The target was a sensory transduction regulator from Nocardiaceae, possibly a single domain of it.

Target sequence: MSDAAQTLLARTEAALAPLGAVERADDGSLRFEYSGALCSVSAMTLTDGLDVLALTCVLAWDVPASDAVPQRIATLNADIQFGTVLAVDRGETVDVILRYTFPAGGLDDTALTTMVLLVLSATADARETLA

Starting nanobody, numbered sequentially along the chain: QVQLVESGGGLVQAGGSLRLSCVVSGSIDWNTRMGWYRQAPGKQRELVAAINVFGQTRYVDSVKGRFTISKDNAKKTVYLQMNSLKPEDTADYFCNLRNHLTPEPDVWGQGTQVTVSS

Folding the sequences together gives this model.
Amino acid sequence: MSDAAQTLLARTEAALAPLGAVERADDGSLRFEYSGALCSVSAMTLTDGLDVLALTCVLAWDVPASDAVPQRIATLNADIQFGTVLAVDRGETVDVILRYTFPAGGLDDTALTTMVLLVLSATADARETLA
Amino acid sequence: QVQLVESGGGLVQAGGSLRLSCVVSGSIDWNTRMGWYRQAPGKQRELVAAINVFGQTRYVDSVKGRFTISKDNAKKTVYLQMNSLKPEDTADYFCNLRNHLTPEPDVWGQGTQVTVSS
Repeated sequence: MSDAAQTLLARTEAALAPLGAVERADDGSLRFEYSGALCSVSAMTLTDGLDVLALTCVLAWDVPASDAVPQRIATLNADIQFGTVLAVDRGETVDVILRYTFPAGGLDDTALTTMVLLVLSATADARETLA
Repeated sequence: QVQLVESGGGLVQAGGSLRLSCVVSGSIDWNTRMGWYRQAPGKQRELVAAINVFGQTRYVDSVKGRFTISKDNAKKTVYLQMNSLKPEDTADYFCNLRNHLTPEPDVWGQGTQVTVSS
């Protein structure tokens, strides 16, 4: 992980601190719980001056694989502005995640916090809809 | 890196109970999901029970009310309490570790045999 990506991740950790406990995983990502969802944040530099955040939030886990799952995902994605809902194929079950990657290195702290909170709000709304 | 070792299988009469244990060696990632699967001769491996990092549980319908999954984080151990056992519960039982946040392959134990006699 580059120095710029580490700086962006540290800024994000600070933005998340008021929400609750945030832990660093062995892979360097931030991990936390939001509204019952397990969430992860990682950062990377794509090129000089372009540092991105990637958020992944678990909406549902061990959902039985069925034709209904893709339809529910398509419905969610039609209305979500800050994230994409995906099924992760585990065989007879799927996990349903929300993922969003966006340029963040150039955002001031207020804008960075706002974007993170918008993704987490979309996560909470999507989880409620899937319940 | 991470290894799973099951124990507690054996021969039991119908109506009996067994408690399976799965000891995790290495670091347990707090975002992991642990599961028990079973495979009877000539059948596909199927999920029996799972527990996530928050302690939420899932069960296949055929074991609901009879089986209980639990964990002890201090001992790095996941348990499957199996009550009111039936001959159709006869299978190899496997412990499974999965990270919900990545598409990495699951980690599997070697299995422990459960045989329920009539």

All structures and effects described here came from a prediction model, were not measured, and may not reflect real binding.

## Mutant 1: p.Thr57Trp + p.His100Arg

Thr57 in the binder's CDR2 grazed target Trp61, while His100 in CDR3 lay against target Val58 and Trp61 and hydrogen-bonded to Asp95. Computed binding went down sharply. The model could not place the mutant reliably, so neither new contacts nor a cause could be identified.

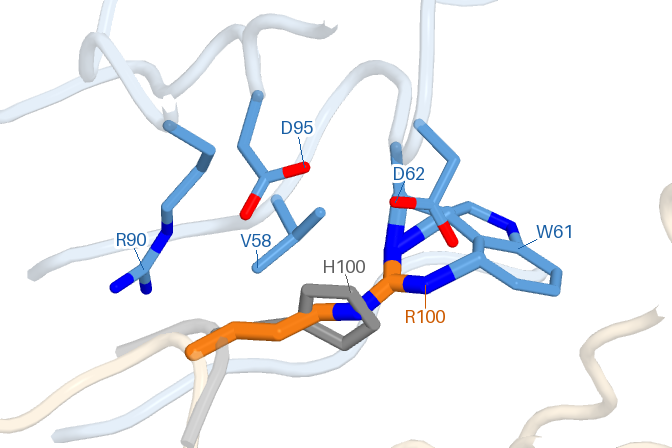
The p.His100Arg site, with the old side chain gray, the new one orange, and target residues including Val58, Trp61 and Asp95 blue. Here and below, any dashes link polar atoms that lie close in one sampled model; the text goes by what most predictions agree on, which may be fewer bonds.

## Mutant 2: p.Phe54Leu

The binder's Phe54, in CDR2, rested on target Glu33, Ala37 and Leu38. With leucine there, computed binding went up by a large margin, making this the incumbent. Leu54 kept Glu33 and Leu38, and binder Ala50 now reached target Trp61. The smaller hydrophobic side chain may have let CDR2 settle closer.

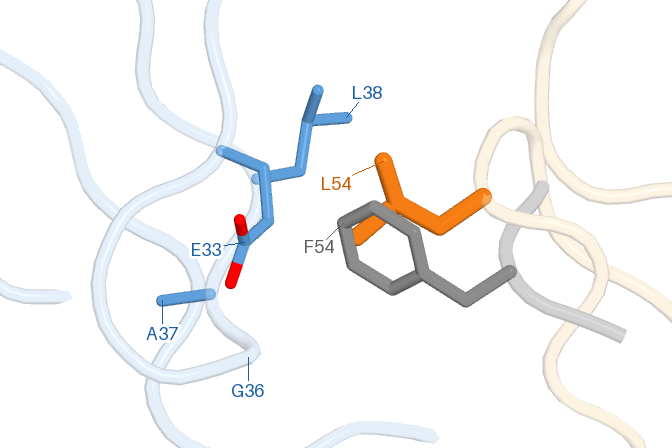
The p.Phe54Leu mutation beside target Glu33, Ala37 and Leu38.

## Mutant 3: p.His100Phe

In the incumbent, His100 touched target Trp61 and Asp95, hydrogen-bonding to the latter. Computed binding held steady, and the mutation was not kept. Phe100 added contact with target Leu38 and Val58 but could not form the hydrogen bond, so gain and loss perhaps cancelled.

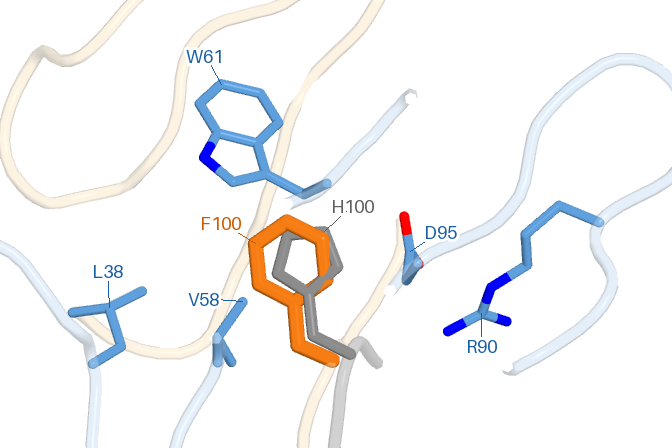
The p.His100Phe mutation among target Leu38, Val58, Trp61 and Asp95.

## Mutant 4: p.Asn52Trp + p.Arg98Trp

Binder Asn52 in CDR2 contacted target Trp61. Arg98 in CDR3 formed a salt bridge with target Asp62 and lay against the like-charged Arg90. A steep drop in computed binding followed, with no trustworthy model of the complex. Added bulk or the missing salt bridge could have been responsible, but the mutations could not be judged separately.

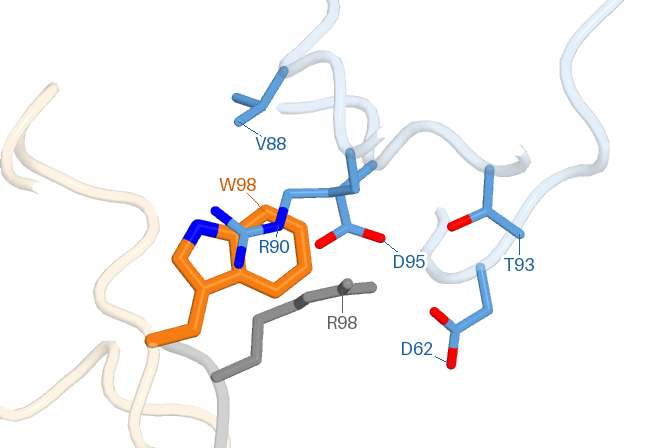
The p.Arg98Trp site near target Asp62 and Arg90.

## Mutant 5: p.Arg98Met

Methionine replaced the binder arginine that paired with target Asp62 beside Arg90. Computed binding went down. Met98 still touched Arg90 and removed the like-charge pairing, but the salt bridge was gone, suggesting that the attraction had outweighed the repulsion.

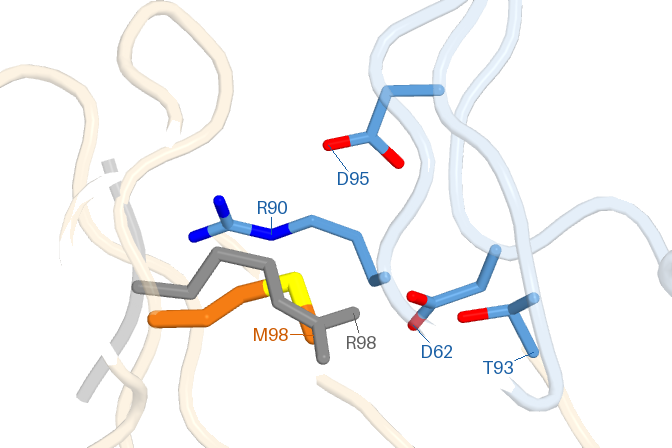
The p.Arg98Met mutation with target Asp62 and Arg90.

## Mutant 6: p.Asn99Tyr + p.Leu101Phe

In the binder's CDR3, Asn99 made a backbone hydrogen bond to target Arg90, and Leu101 sat on target Thr56 and Val58. Together the mutations raised computed binding, and both entered the incumbent.

Tyr99 preserved the backbone bond, while Phe101 extended its reach to target Arg31, Leu38, Cys39 and Ser40. Binder Trp30 and Asn52 gained contact with target Glu33 and Leu38, respectively, and His100 lost its Trp61 contact and Asp95 hydrogen bond. Broader coverage of the target's strands by the ring was a plausible explanation, although neither mutation was tested alone.

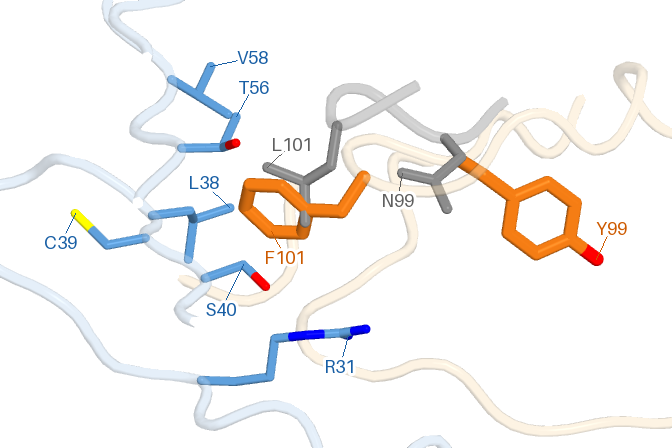
The p.Asn99Tyr + p.Leu101Phe mutant, with target residues including Leu38, Ser40, Thr56 and Val58.

## Mutant 7: p.Asn31Arg

The binder's Asn31, in CDR1, only brushed the target's Arg31. The mutation lowered computed binding. The new arginine lay against the target's arginine, probably at the cost of charge repulsion, and binder Trp30 lost contact with target Glu33.

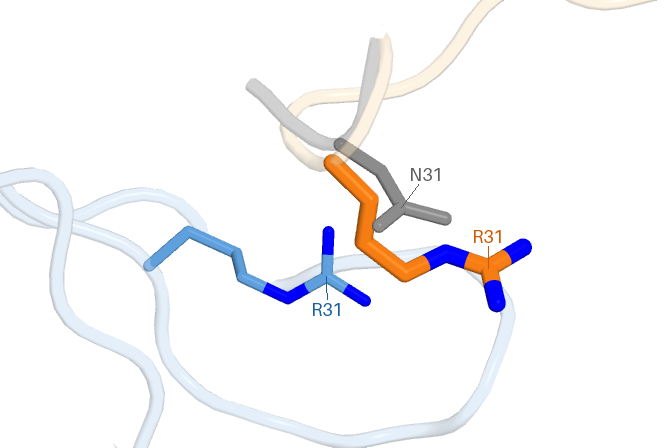
The p.Asn31Arg mutation facing the target's Arg31.

## Mutant 8: p.Arg98Glu

This mutation reversed the charge of binder Arg98, which sat by target Asp62 and Arg90. Computed binding fell a long way. Glu98 formed a salt bridge with Arg90 but placed a negative charge near Asp62, and binder His100's restored bond to target Asp95 did not compensate. As with methionine, Asp62 appeared to be the more important partner.

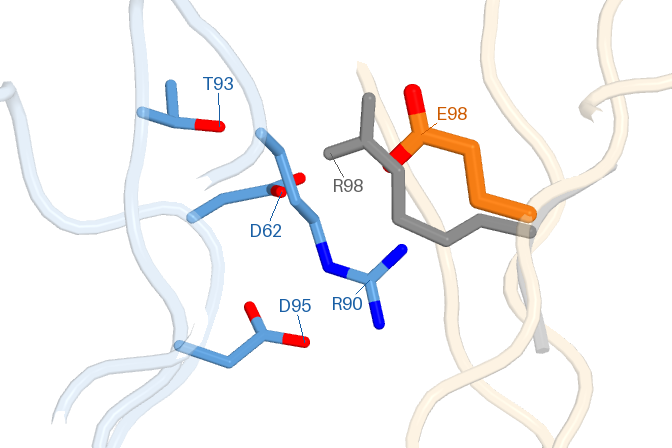
The p.Arg98Glu mutation with target Asp62 and Arg90.

## Mutant 9: p.Arg58Tyr

Arg58 in the binder's CDR2 lay along target Trp61 and Asp62 and hydrogen-bonded to the Trp61 backbone. With tyrosine, computed binding declined. Tyr58 touched only Asp62, so losing the hold on Trp61 was a possible cause.

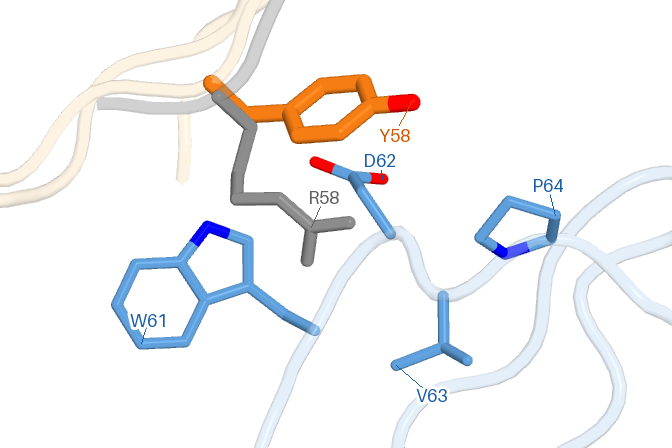
The p.Arg58Tyr mutation beside target Trp61 and Asp62.

## Mutant 10: p.Arg58Ile

The same binder arginine, which contacted target Trp61 and Asp62, became isoleucine. Computed binding was essentially unchanged, and the incumbent stayed. Ile58 lacked both the charge and the hydrogen bond but still touched Trp61. Read alongside tyrosine, this suggested that contact with Trp61 mattered most here.

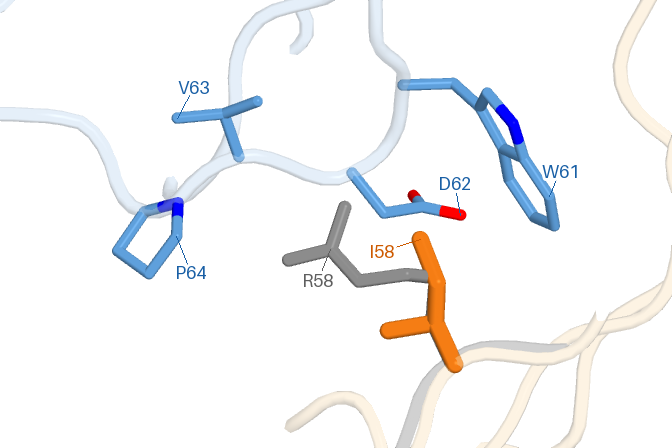
The p.Arg58Ile mutation beside target Trp61 and Asp62.

## Mutant 11: p.Arg33Asn

Binder Arg33 in CDR1 rested against target Trp61 and formed a salt bridge with Asp62. Computed binding went down heavily. Asn33 retained the Trp61 contact and hydrogen-bonded to Asp62, while binder Leu47 and Arg98 picked up target Thr93. A short, neutral side chain apparently could not replace the charge pair.

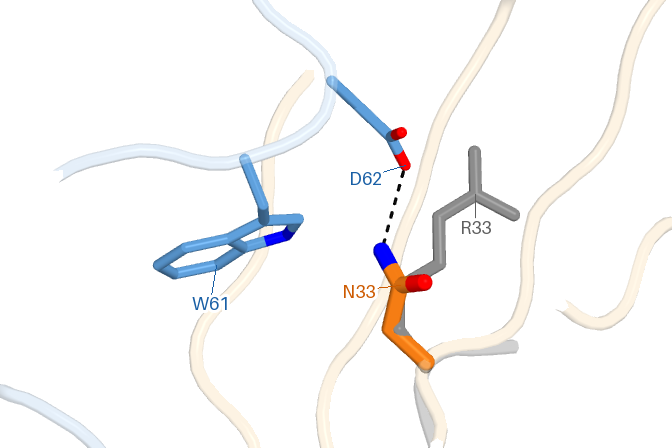
The p.Arg33Asn mutation next to target Trp61 and Asp62.

## Mutant 12: p.Trp30Ile + p.Gln56Asp

Trp30 in the binder's CDR1 covered target Arg31, Phe32, Glu33 and Leu38 and hydrogen-bonded to the Phe32 backbone. Gln56 in CDR2 hydrogen-bonded to the backbone of target Gly36. The pair left computed binding about level and was not adopted.

Ile30 kept Arg31, Phe32 and Leu38, Asp56 only skimmed Gly36 and Trp61, and both hydrogen bonds disappeared. Binder Asp29 also came near the like-charged target Glu23. The mutations could have been individually neutral or opposed.

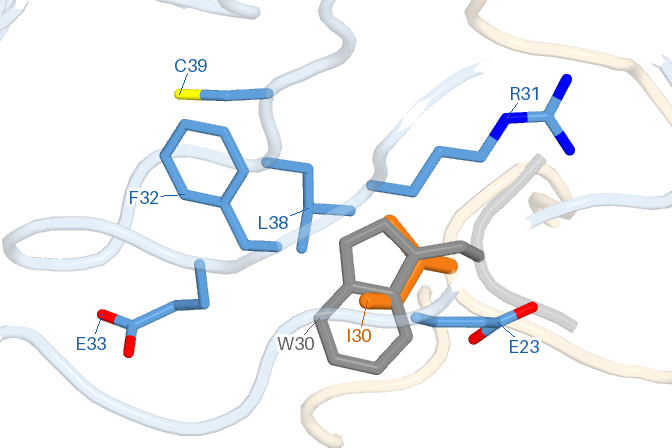
The p.Trp30Ile site in the double mutant, with target Arg31, Phe32, Glu33 and Leu38.

## Mutant 13: p.Trp30Ile

Here only binder Trp30 changed, from its place on target Arg31, Phe32, Glu33 and Leu38. Computed binding went up, giving a new incumbent. Ile30 again gave up Glu33 and the hydrogen bond, while binder Leu54 gained target Gly36. A compact side chain may have fitted better, though the contacts did not clearly explain the gain. The comparison implied that p.Gln56Asp had cancelled this benefit in the previous mutant.

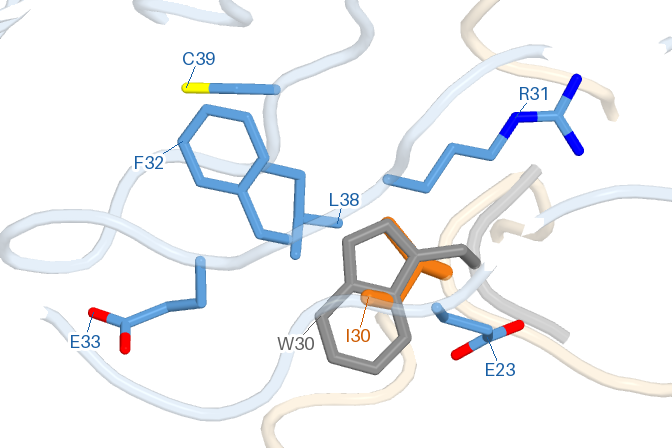
The p.Trp30Ile mutation alone, with target Arg31, Phe32, Glu33 and Leu38.

## Mutant 14: p.Gln56Glu + p.Phe101Leu

Binder Gln56 bonded to the target's Gly36 backbone and touched Trp61, while Phe101 spanned target Leu38, Cys39, Ser40, Thr56 and Val58. The result was a fall in computed binding.

Leu101 reached the same residues as the ring, and Glu56 hydrogen-bonded to Trp61 instead of Gly36. Binder Leu47 and Arg58 lost interactions with target Asp62, and Leu54 left Gly36, although binder Asp29 gained a salt bridge with target Arg31. An acid at position 56 again looked unhelpful, but the smaller residue at 101 could also have contributed.

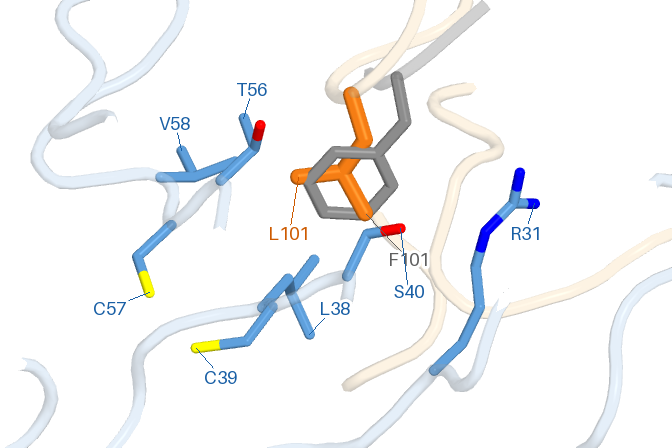
The p.Phe101Leu site over target Leu38, Cys39, Ser40, Thr56 and Val58.

## Mutant 15: p.His100Phe

Binder His100 now touched target Val58 and Trp61, with no hydrogen bond to Asp95. Computed binding rose, and Phe100 joined the incumbent. The ring kept those contacts and added target Leu38, although binder Val53 lost Leu38 and Leu54 lost Gly36. Unlike in mutant 3, there was no hydrogen bond to sacrifice, which may explain why the same mutation now helped.

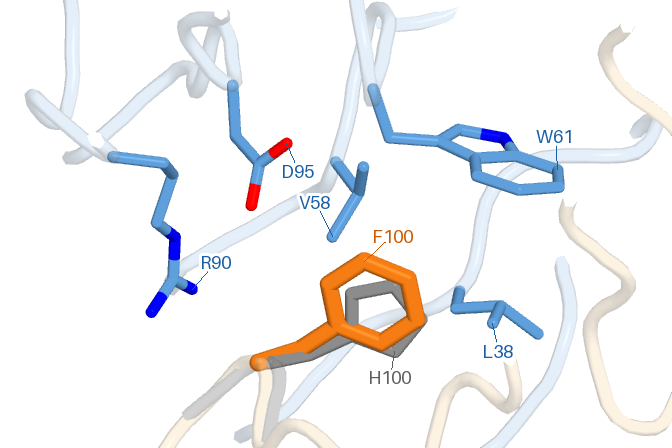
The p.His100Phe mutation against target Leu38, Val58 and Trp61.

## Mutant 16: p.Ile30Leu

The binder's Ile30 sat against target Arg31, Phe32 and Leu38. Switching to leucine made no appreciable difference to computed binding, so isoleucine stayed. Leu30 kept those contacts and added target Glu23, suggesting that either aliphatic shape fitted.

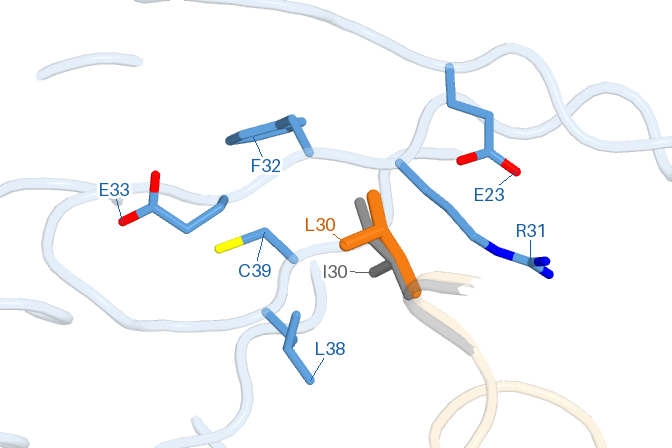
The p.Ile30Leu mutation with target Glu23, Arg31, Phe32 and Leu38.

## The resulting design

The best design was mutant 15, carrying p.Trp30Ile + p.Phe54Leu + p.Asn99Tyr + p.His100Phe + p.Leu101Phe. Its interface was confidently modelled, and its computed binding was far above that of the start.

Final sequence: QVQLVESGGGLVQAGGSLRLSCVVSGSIDINTRMGWYRQAPGKQRELVAAINVLGQTRYVDSVKGRFTISKDNAKKTVYLQMNSLKPEDTADYFCNLRYFFTPEPDVWGQGTQVTVSS

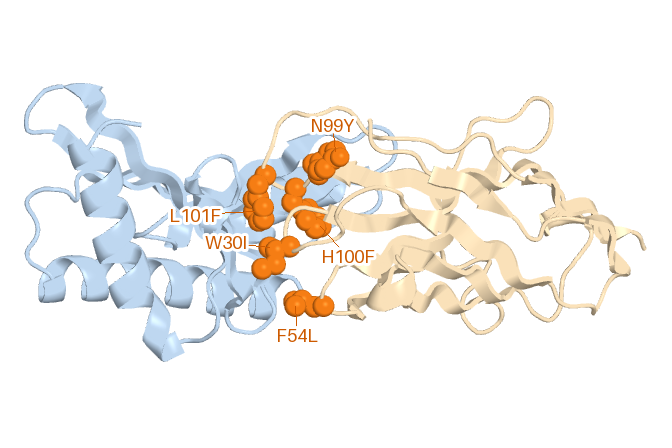
The whole final complex, with the target pale blue, the binder pale orange and the mutated side chains as orange spheres.

## What the predictions favored

Around target Asp62, the predictions favored arginine at binder positions 33 and 98, even with target Arg90 nearby. Position 58 accepted arginine or isoleucine, both of which touched target Trp61.

Around target Leu38 and Val58, they favored hydrophobic side chains: leucine at binder position 54, isoleucine or leucine at 30, and phenylalanine at 100 once the bond to target Asp95 was gone. Phe101 was favored together with Tyr99, whose backbone bonded to target Arg90. Gln56 was worth keeping, apparently for its bond to target Gly36.

The changes to avoid were removing either partner of target Asp62, placing arginine opposite target Arg31, and putting tyrosine at binder position 58. Acids at 56 and tryptophan at 52 or 57 were also suspect, though they were tested only alongside other mutations.